# Design review: an antibody Fv against a heavy-metal-associated domain

The binder covered a cysteine-bearing loop, the adjoining helix and an exposed strand edge on a heavy-metal-associated domain-containing protein from Acetobacteraceae. All structures and outcomes here were computed, and none was measured experimentally.

Target sequence: MLNFRISDMHCDGCVRSLTRAVQSLDPSATLTADLETHRVTVSTSASAAAVTTAFEDAGYDVEAAD

Starting design: VH: QVQLQESGPGLVKPSETLSLTCTVSGGSISSGYYSGGWIRQPPGKGLEWIGSIYSSGATFYNPSLKSRVTISVDTSKNQFSLKMNSMTAADTAVYYCARVETPSTITVSNFGDNYKEYWGQGTLVTVSS VL: QSALTQPPSVSGAPGQRVAISCTGSSANIRGYKDFHWYQQLPRTAPKLLIYGDDKRPSGVPDRFSGSQSGTSASLVITGLQPEDEADYFCQSLYAPKIHKVFGTGTKVTVL

Modelled complex:
């Protein structure tokens, strides 16, 4: 489980975009987003660095990854 | 059940500031995530997004208008507002407010679930010298 | 730049199928996400027809459908009826700043 904070994530459409980005990297990945806290949890075999790059390529700034 | 109503002056002089308020009434929202937005339409023309404010407090503005637009919220009155400085004849339009409501937690399995979008009836603002 | 282009008009006879394209600029192919469609009858506020590319709100007939491919979206109306004569606008998020962009609008005429 990877955890990210993405302050630019404010809507359902943002979450669809992030999901598509990580699923293009790992088709079996799943994602849970909390719009109130701007936190994203990703279940994936991909590295945090690879997921961060995919999110940034989708146009979102990743502020933290754990 | 949720209703939106725009209020404010219908006539503004050139160079003055437009102030509009959107009052949100009714509704089943006690939880979740929401935004308030402003959209305008010059007579006989298309729709232009002005900006939005989210329940987090974050604001986003149309880049072409950003230098003269401020959107704010008054949660105690269930209102959000638009201020637009330096009005010109080109700003004559019908101004709409809109509200979007979604769950605060989004997963792959619930995309689009409980998505709700509401629009006001619109208010004509004329900029007249 | 961040405009969404639609045909200015389309027409069809009652019962026919019409499609409305909504195309983002090729210079910013990754910017356009989460397409919505609105119907606007004369002198009324826009009404949401499609959200999230292909989802219909309650009360919207299933003869309206949306789809998305690449930087483009499409609204299809089957079984065209006289009351469908209206203006139609697409809308997309424009990443990264989550800006909203409306399409240029399409007038649908029922012959």
């Amino acid at each position: 489980m990877l955890n990210f904070r993405i302050s630019d994530m404010h809507c359902d459409g943002c979450v669809r975009s992030l999901t598509r980005a990580v699923q293009s990297l790992d088709p079996s990945a799943t994602l849970t987003a909390d719009l109130e806290t701007h936190r994203v949890t990703v279940s994936t075999s991909a590295s945090a660095a690879a997921v961060t790059t995919a999110f940034e390529d989708a146009g979102y700034d990743v502020e933290a990854a754990d | 059940q949720v209703q939106l109503q725009e209020s404010g002056p219908g006539l503004v002089k050139p160079s003055e500031t437009l102030s509009l308020t959107c009052t949100v009434s009714g509704g089943s929202i006690s939880s979740g995530y929401y935004s308030g937005g402003w959209i305008r339409q010059p007579p006989g023309k298309g729709l232009e997004w002005i900006g939005s404010i989210y329940s987090s407090g974050a604001t986003f503005y149309n880049p072409s208008l950003k230098s003269r637009v401020t959107i704010s919220v008054d949660t105690s009155k269930n209102q959000f507002s638009l201020k637009m400085n330096s009005m010109t004849a080109a700003d004559t339009a019908v101004y709409y407010c809109a509200r979007v409501e979604t769950p605060s937690t989004i997963t792959v399995s619930n995309f689009g679930d409980n998505y709700k979008e509401y629009w006001g009836q619109g208010t004509l603002v004329t900029v007249s010298s | 730049q961040s405009a969404l282009t639609q045909p200015p008009s389309v027409s069809g006879a009652p019962g026919q199928r019409v499609a409305i394209s909504c195309t983002g600029s090729s210079a910013n192919i990754r910017g356009y996400k989460d397409f919505h469609w609105y119907q606007q009858l004369p002198r009324t506020a826009p009404k949401l027809l499609i959200y999230g590319d292909d989802k219909r709100p309650s009360g919207v007939p299933d003869r309206f459908s949306g789809s998305q491919s690449g930087t483009s979206a499409s609204l299809v109306i089957t079984g065209l009826q006289p009351e469908d004569e209206a203006d139609y606008f697409c809308q997309s998020l424009y990443a990264p700043k989550i800006h909203k962009v409306f399409g240029t609008g399409t007038k649908v005429t029922v012959l």

Binder residues are marked HC (heavy chain) or LC (light chain), and unmarked residues belong to the target. Numbering is sequential along each chain.

## 1. HC S56V and HC S104Y

Combining HC S56V with HC S104Y gave a predicted loss against the starting design. Valine gave up the serine's hydrogen bond to H10 and rested against E36. Tyrosine kept the backbone bond to L35 and the contact with E36. The missing hydrogen bond may have mattered, but neither substitution was tested alone.

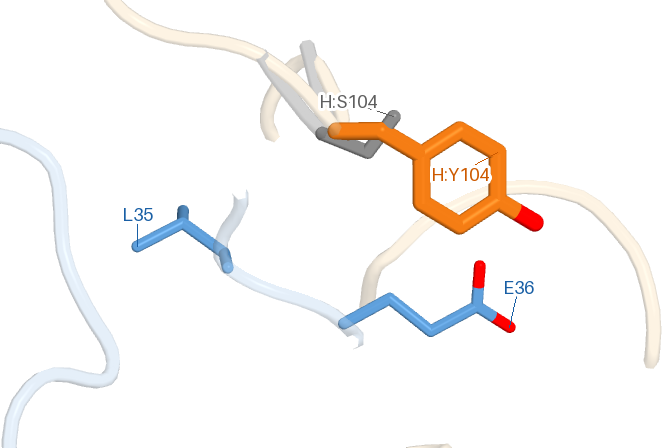
HC S104Y is shown with the old side chain in gray, the new in orange, and target L35 and E36 in blue. In every panel, a dashed line is a polar contact in that particular model; the discussion ignores those that don't recur across predictions.

## 2. HC A58S

HC A58S was favored by the calculation and carried forward. Alanine had touched H10, whereas serine made no consistent contact with the target, so the contacts did not explain the gain.

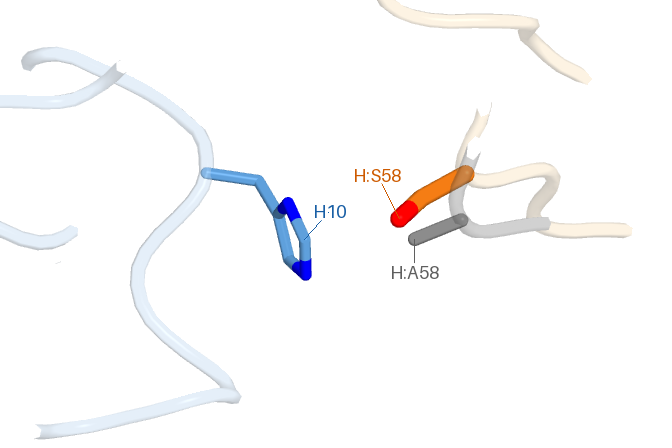
HC A58S is shown with target H10.

## 3. HC V108T, HC F111W and LC D34Q

The candidate with HC V108T, HC F111W and LC D34Q was predicted to bind better and became the best design so far. Where valine had only grazed the target, threonine met T30 and hydrogen-bonded to the L31 backbone through both backbone and side chain. Tryptophan kept phenylalanine's contact with R16 and exchanged those with V15 and T19 for a bond to the D12 backbone.

Glutamine removed a negative charge near D12 and bonded to the G13 backbone. Satisfying exposed backbone groups and easing repulsion may both have helped.

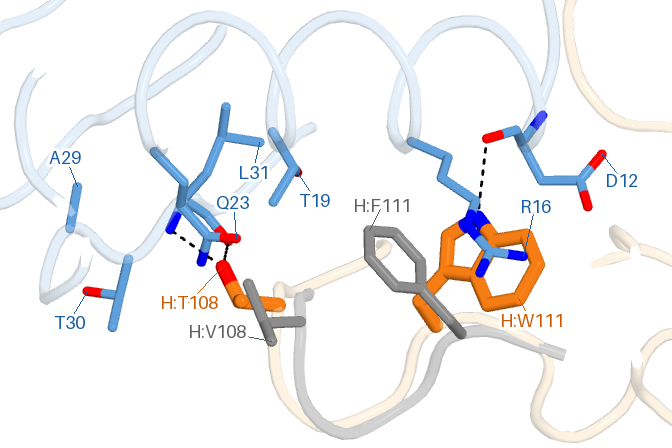
HC F111W and HC V108T are shown with target D12, R16, T30 and L31.

## 4. HC Y54F, LC D53G and LC L93Q

The calculation disfavored HC Y54F, LC D53G and LC L93Q together. Glycine abolished salt bridges to R16 and R20, a plausible cost beside this basic stretch of helix. Phenylalanine retained H10 but lost C11, and glutamine gave up leucine's packing against G13.

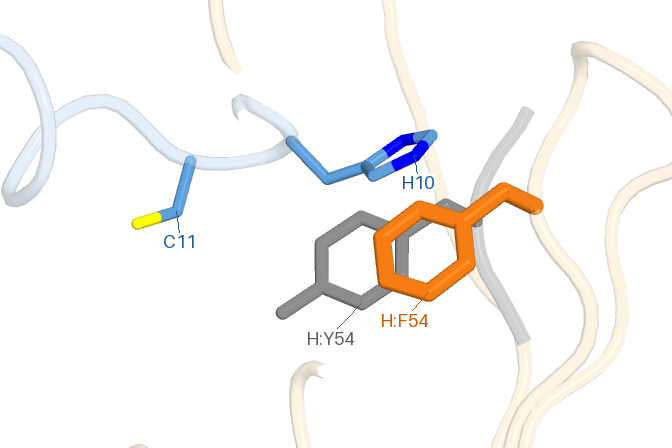
HC Y54F is shown with target H10 and C11.

## 5. HC Y54L, HC T108I, HC W111Y and LC K33Y

HC Y54L, HC T108I, HC W111Y and LC K33Y produced a predicted loss. Isoleucine and the HC tyrosine added packing but dropped side-chain hydrogen bonds to the backbones of L31 and D12, respectively. Leucine lost C11, and the LC tyrosine lost lysine's contact with S17. The extra packing apparently could not compensate.

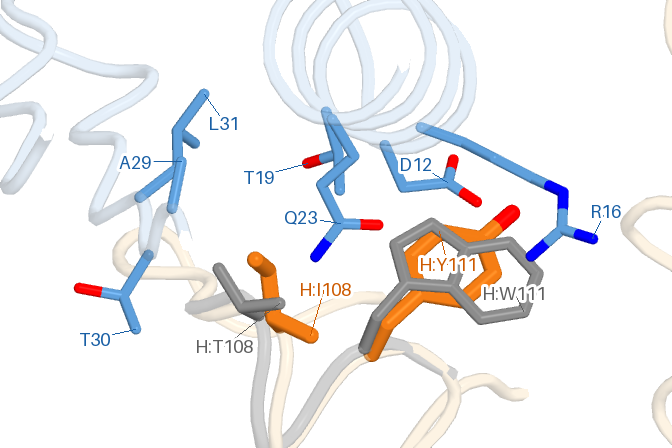
HC T108I and HC W111Y are shown with target D12, R16, T19 and L31.

## 6. HC Y33D and HC P103K

The pair HC Y33D and HC P103K was predicted to be severely damaging. Tyrosine had lain against H10, L35 and E36 and bonded to the H10 backbone. Aspartate surrendered these contacts and sat near E36, probably repelling it. Lysine, like proline, only brushed L35.

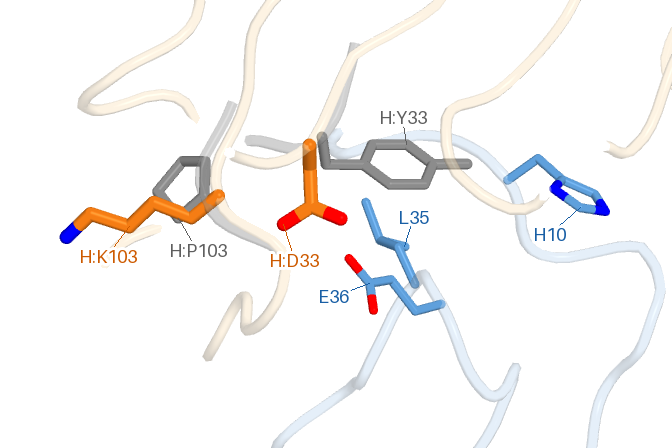
HC Y33D and HC P103K are shown with target H10, L35 and E36.

## 7. HC T102M and LC D53Q

HC T102M with LC D53Q brought a large predicted loss. Methionine contacted C11 and L35 in place of D12, while neutral glutamine could not sustain the salt bridges to R16 and R20. As in candidate 4, the missing aspartate was a likely contributor, though its effect was not isolated.

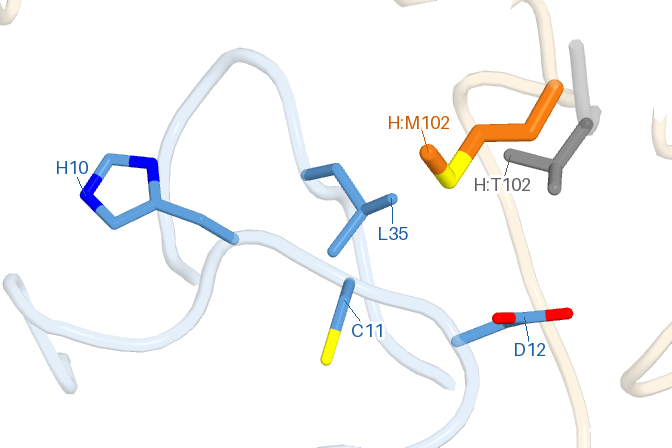
HC T102M is shown with target C11, D12 and L35.

## 8. HC Y54M, HC I106Y, HC T107I and LC P96Y

With HC Y54M, HC I106Y, HC T107I and LC P96Y, the Fv was predicted to bind far worse. It could not be placed reliably on the target, so its contacts were unknown. HC I106 had nestled among D12, V15 and L35, where tyrosine may have been too bulky.

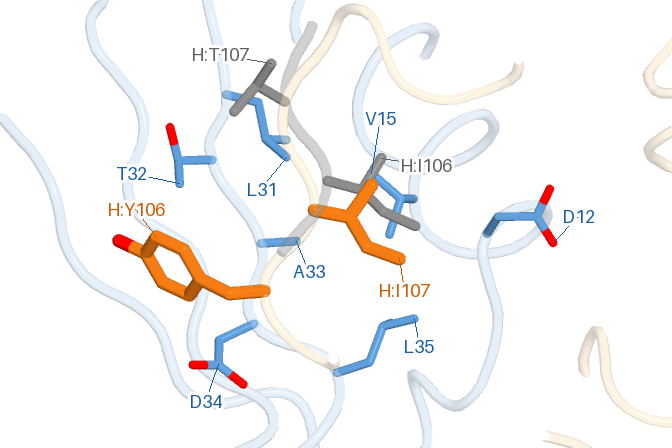
HC I106Y and HC T107I are overlaid on the earlier design's pose, with target V15, T32 and L35.

## 9. HC I106T

HC I106T alone caused a large predicted loss. Threonine preserved the backbone bond to A33 and the contact with V15 but no longer reached D12 or L35. Both residues are beta-branched, so the result suggested that isoleucine's greater length and hydrophobicity mattered.

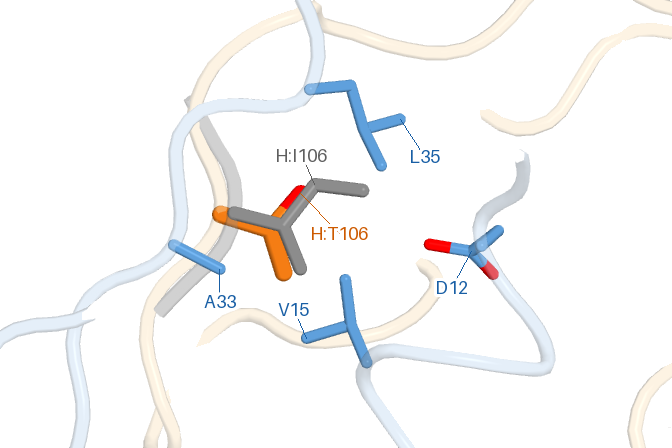
HC I106T is shown with target D12, V15, A33 and L35.

## 10. HC I106D and LC P96W

HC I106D plus LC P96W was strongly disfavored, and no trustworthy binding arrangement emerged. Aspartate would have put a charge beside hydrophobic V15 and L35 and near acidic D12. Tryptophan's effect, where proline had met G59, could not be separated.

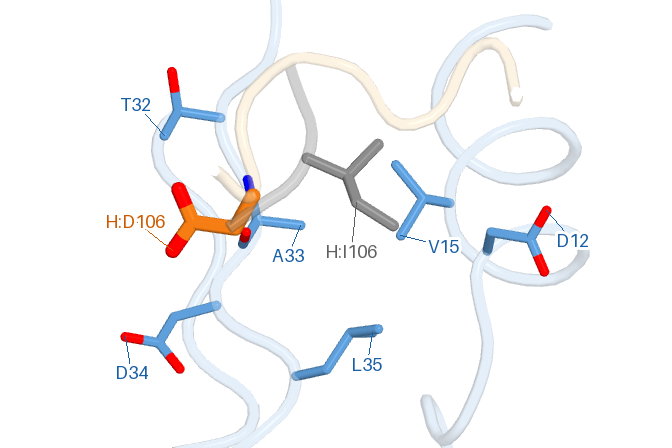
HC I106D is overlaid on the earlier design's pose, with target D12, V15 and L35.

## 11. HC Y33F, HC T105N and HC Y115V

Together, HC Y33F, HC T105N and HC Y115V were predicted to be highly damaging. Phenylalanine kept tyrosine's packing without its bond to the H10 backbone, and asparagine remained peripheral. Valine scarcely reached D12, which also lost its contact with HC T102 and its bond to HC W111. Looser packing around D12 may have contributed.

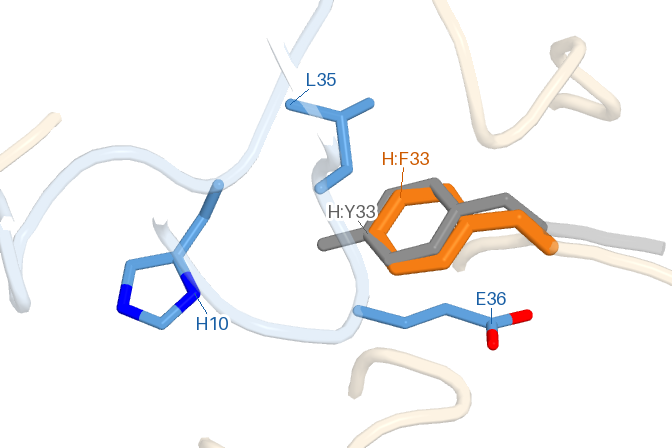
HC Y33F is shown with target H10, L35 and E36.

## 12. HC Y33L, HC I106P, LC D54L and LC I98E

The candidate carrying HC Y33L, HC I106P, LC D54L and LC I98E was predicted to bind much worse. The HC leucine lost H10, and proline lost D12 while retaining V15, L35 and the A33 bond. The LC leucine gave up only a marginal contact with R16. Glutamate's new bonds to the H10 and C11 backbones did not rescue the combination.

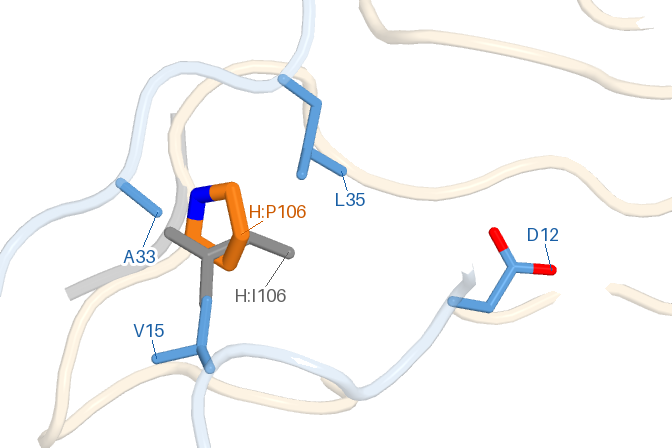
HC I106P is shown with target D12, V15, A33 and L35.

## 13. HC S104K and LC A95V

HC S104K and LC A95V yielded a predicted gain, and both entered the best design so far. Lysine kept the backbone bond to L35 and added a salt bridge to E36. Valine reached G13 and C14, where alanine had made no lasting contact. Either could have helped. Meanwhile, R20 traded its salt bridge with LC D53 for a hydrogen bond with LC Y32.

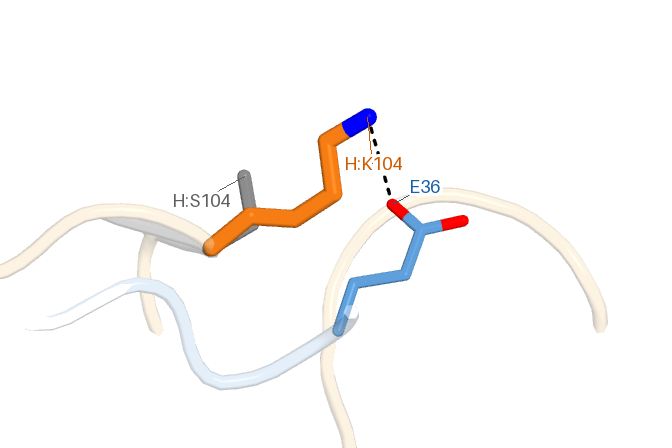
HC S104K is shown with target E36.

## 14. HC Y115W, LC G52R and LC P96K

HC Y115W, LC G52R and LC P96K were heavily disfavored by the calculation. Tryptophan stayed against D12, while arginine and lysine added salt bridges to D12 and D8, respectively. However, HC Y54 lost H10, HC T102 lost D12, and LC Y32 lost its bond to R20. The larger side chains may have disturbed the surrounding fit.

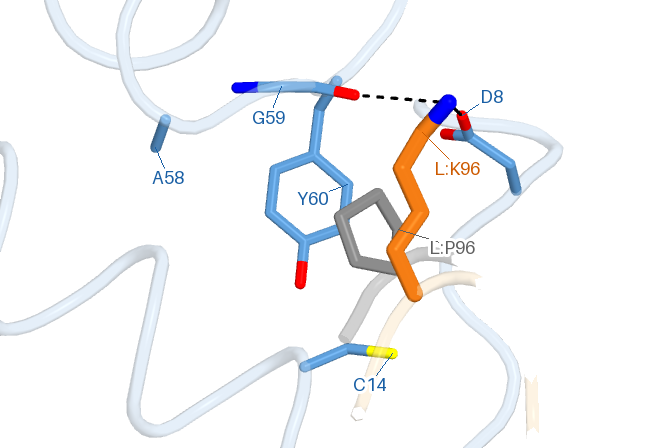
LC P96K is shown with target D8, G59 and Y60.

## 15. HC G112Y and LC Q34D

Pairing HC G112Y with LC Q34D led to a predicted loss. Tyrosine gained packing and a backbone hydrogen bond to D12. Aspartate exchanged the bond to the G13 backbone for a salt bridge to R16, but restored a charge that had earlier lain near D12. That charge, or HC T102 losing D12, may have offset the additions.

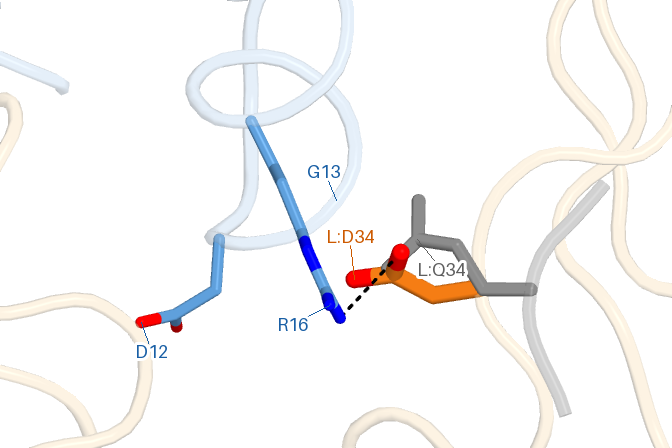
LC Q34D is shown with target D12, G13 and R16.

## 16. HC Y33K, HC T107R, HC T108S and LC G52L

HC Y33K, HC T107R, HC T108S and LC G52L were predicted to be advantageous, and all were kept. Lysine left H10 and lay against L35 and E36, where its charge may have suited the glutamate, although no salt bridge formed. Arginine retained T32, serine preserved threonine's bonds to L31, and leucine kept the backbone bond to R16.

Elsewhere, HC G112 replaced HC W111 as a hydrogen-bond partner of D12, and LC Q34 switched its bond from G13 to R16. No single substitution could be credited.

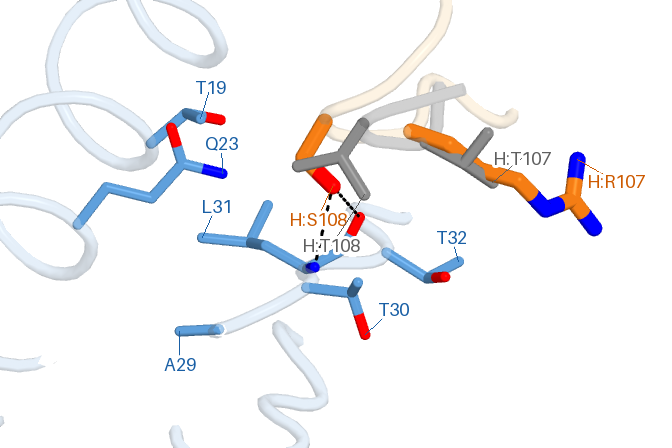
HC T108S and HC T107R are shown with target T19, T30, L31 and T32.

## The final design and the target's preferences

Candidate 16 was the overall best and was predicted to bind far better than the starting design.

Final design: VH: QVQLQESGPGLVKPSETLSLTCTVSGGSISSGKYSGGWIRQPPGKGLEWIGSIYSSGSTFYNPSLKSRVTISVDTSKNQFSLKMNSMTAADTAVYYCARVETPKTIRSSNWGDNYKEYWGQGTLVTVSS VL: QSALTQPPSVSGAPGQRVAISCTGSSANIRGYKQFHWYQQLPRTAPKLLIYLDDKRPSGVPDRFSGSQSGTSASLVITGLQPEDEADYFCQSLYVPKIHKVFGTGTKVTVL

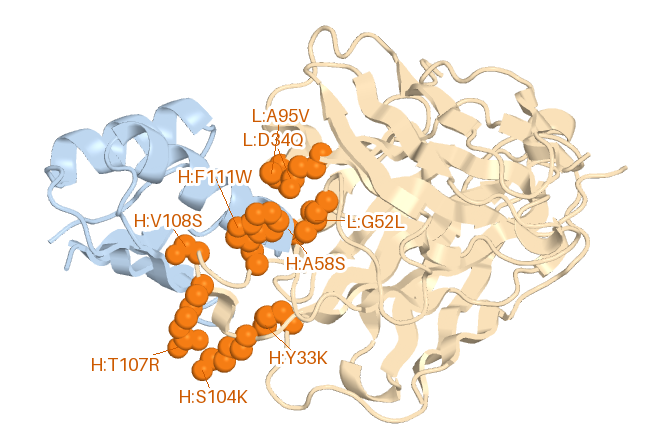
The final complex is shown with the target in pale blue, the binder in pale orange, and side chains changed from the start as orange spheres.

The predictions favored an HC CDR3 loop that paired with the target's strand edge, through backbone bonds from HC 104, 106 and 108 to L35, A33 and L31. The clearest side-chain preference was hydrophobic isoleucine at HC 106. Evidence from combined substitutions supported a small hydroxyl residue at HC 108, tryptophan at HC 111, and lysines at HC 33 and 104 near E36. HC Y54, HC F60 and LC I98 covered H10, while HC T102 and HC Y115 lay against D12.

Along the helix, favored candidates combined neutral glutamine at LC 34, aspartate at LC 53 facing R16, and valine at LC 95 against G13 and C14. The calculations argued against replacing HC I106 and, less directly, against replacing HC Y54, LC D53 or LC P96, or placing acidic groups near D12 or E36. Added salt bridges did not guarantee a predicted gain when established contacts were lost around them.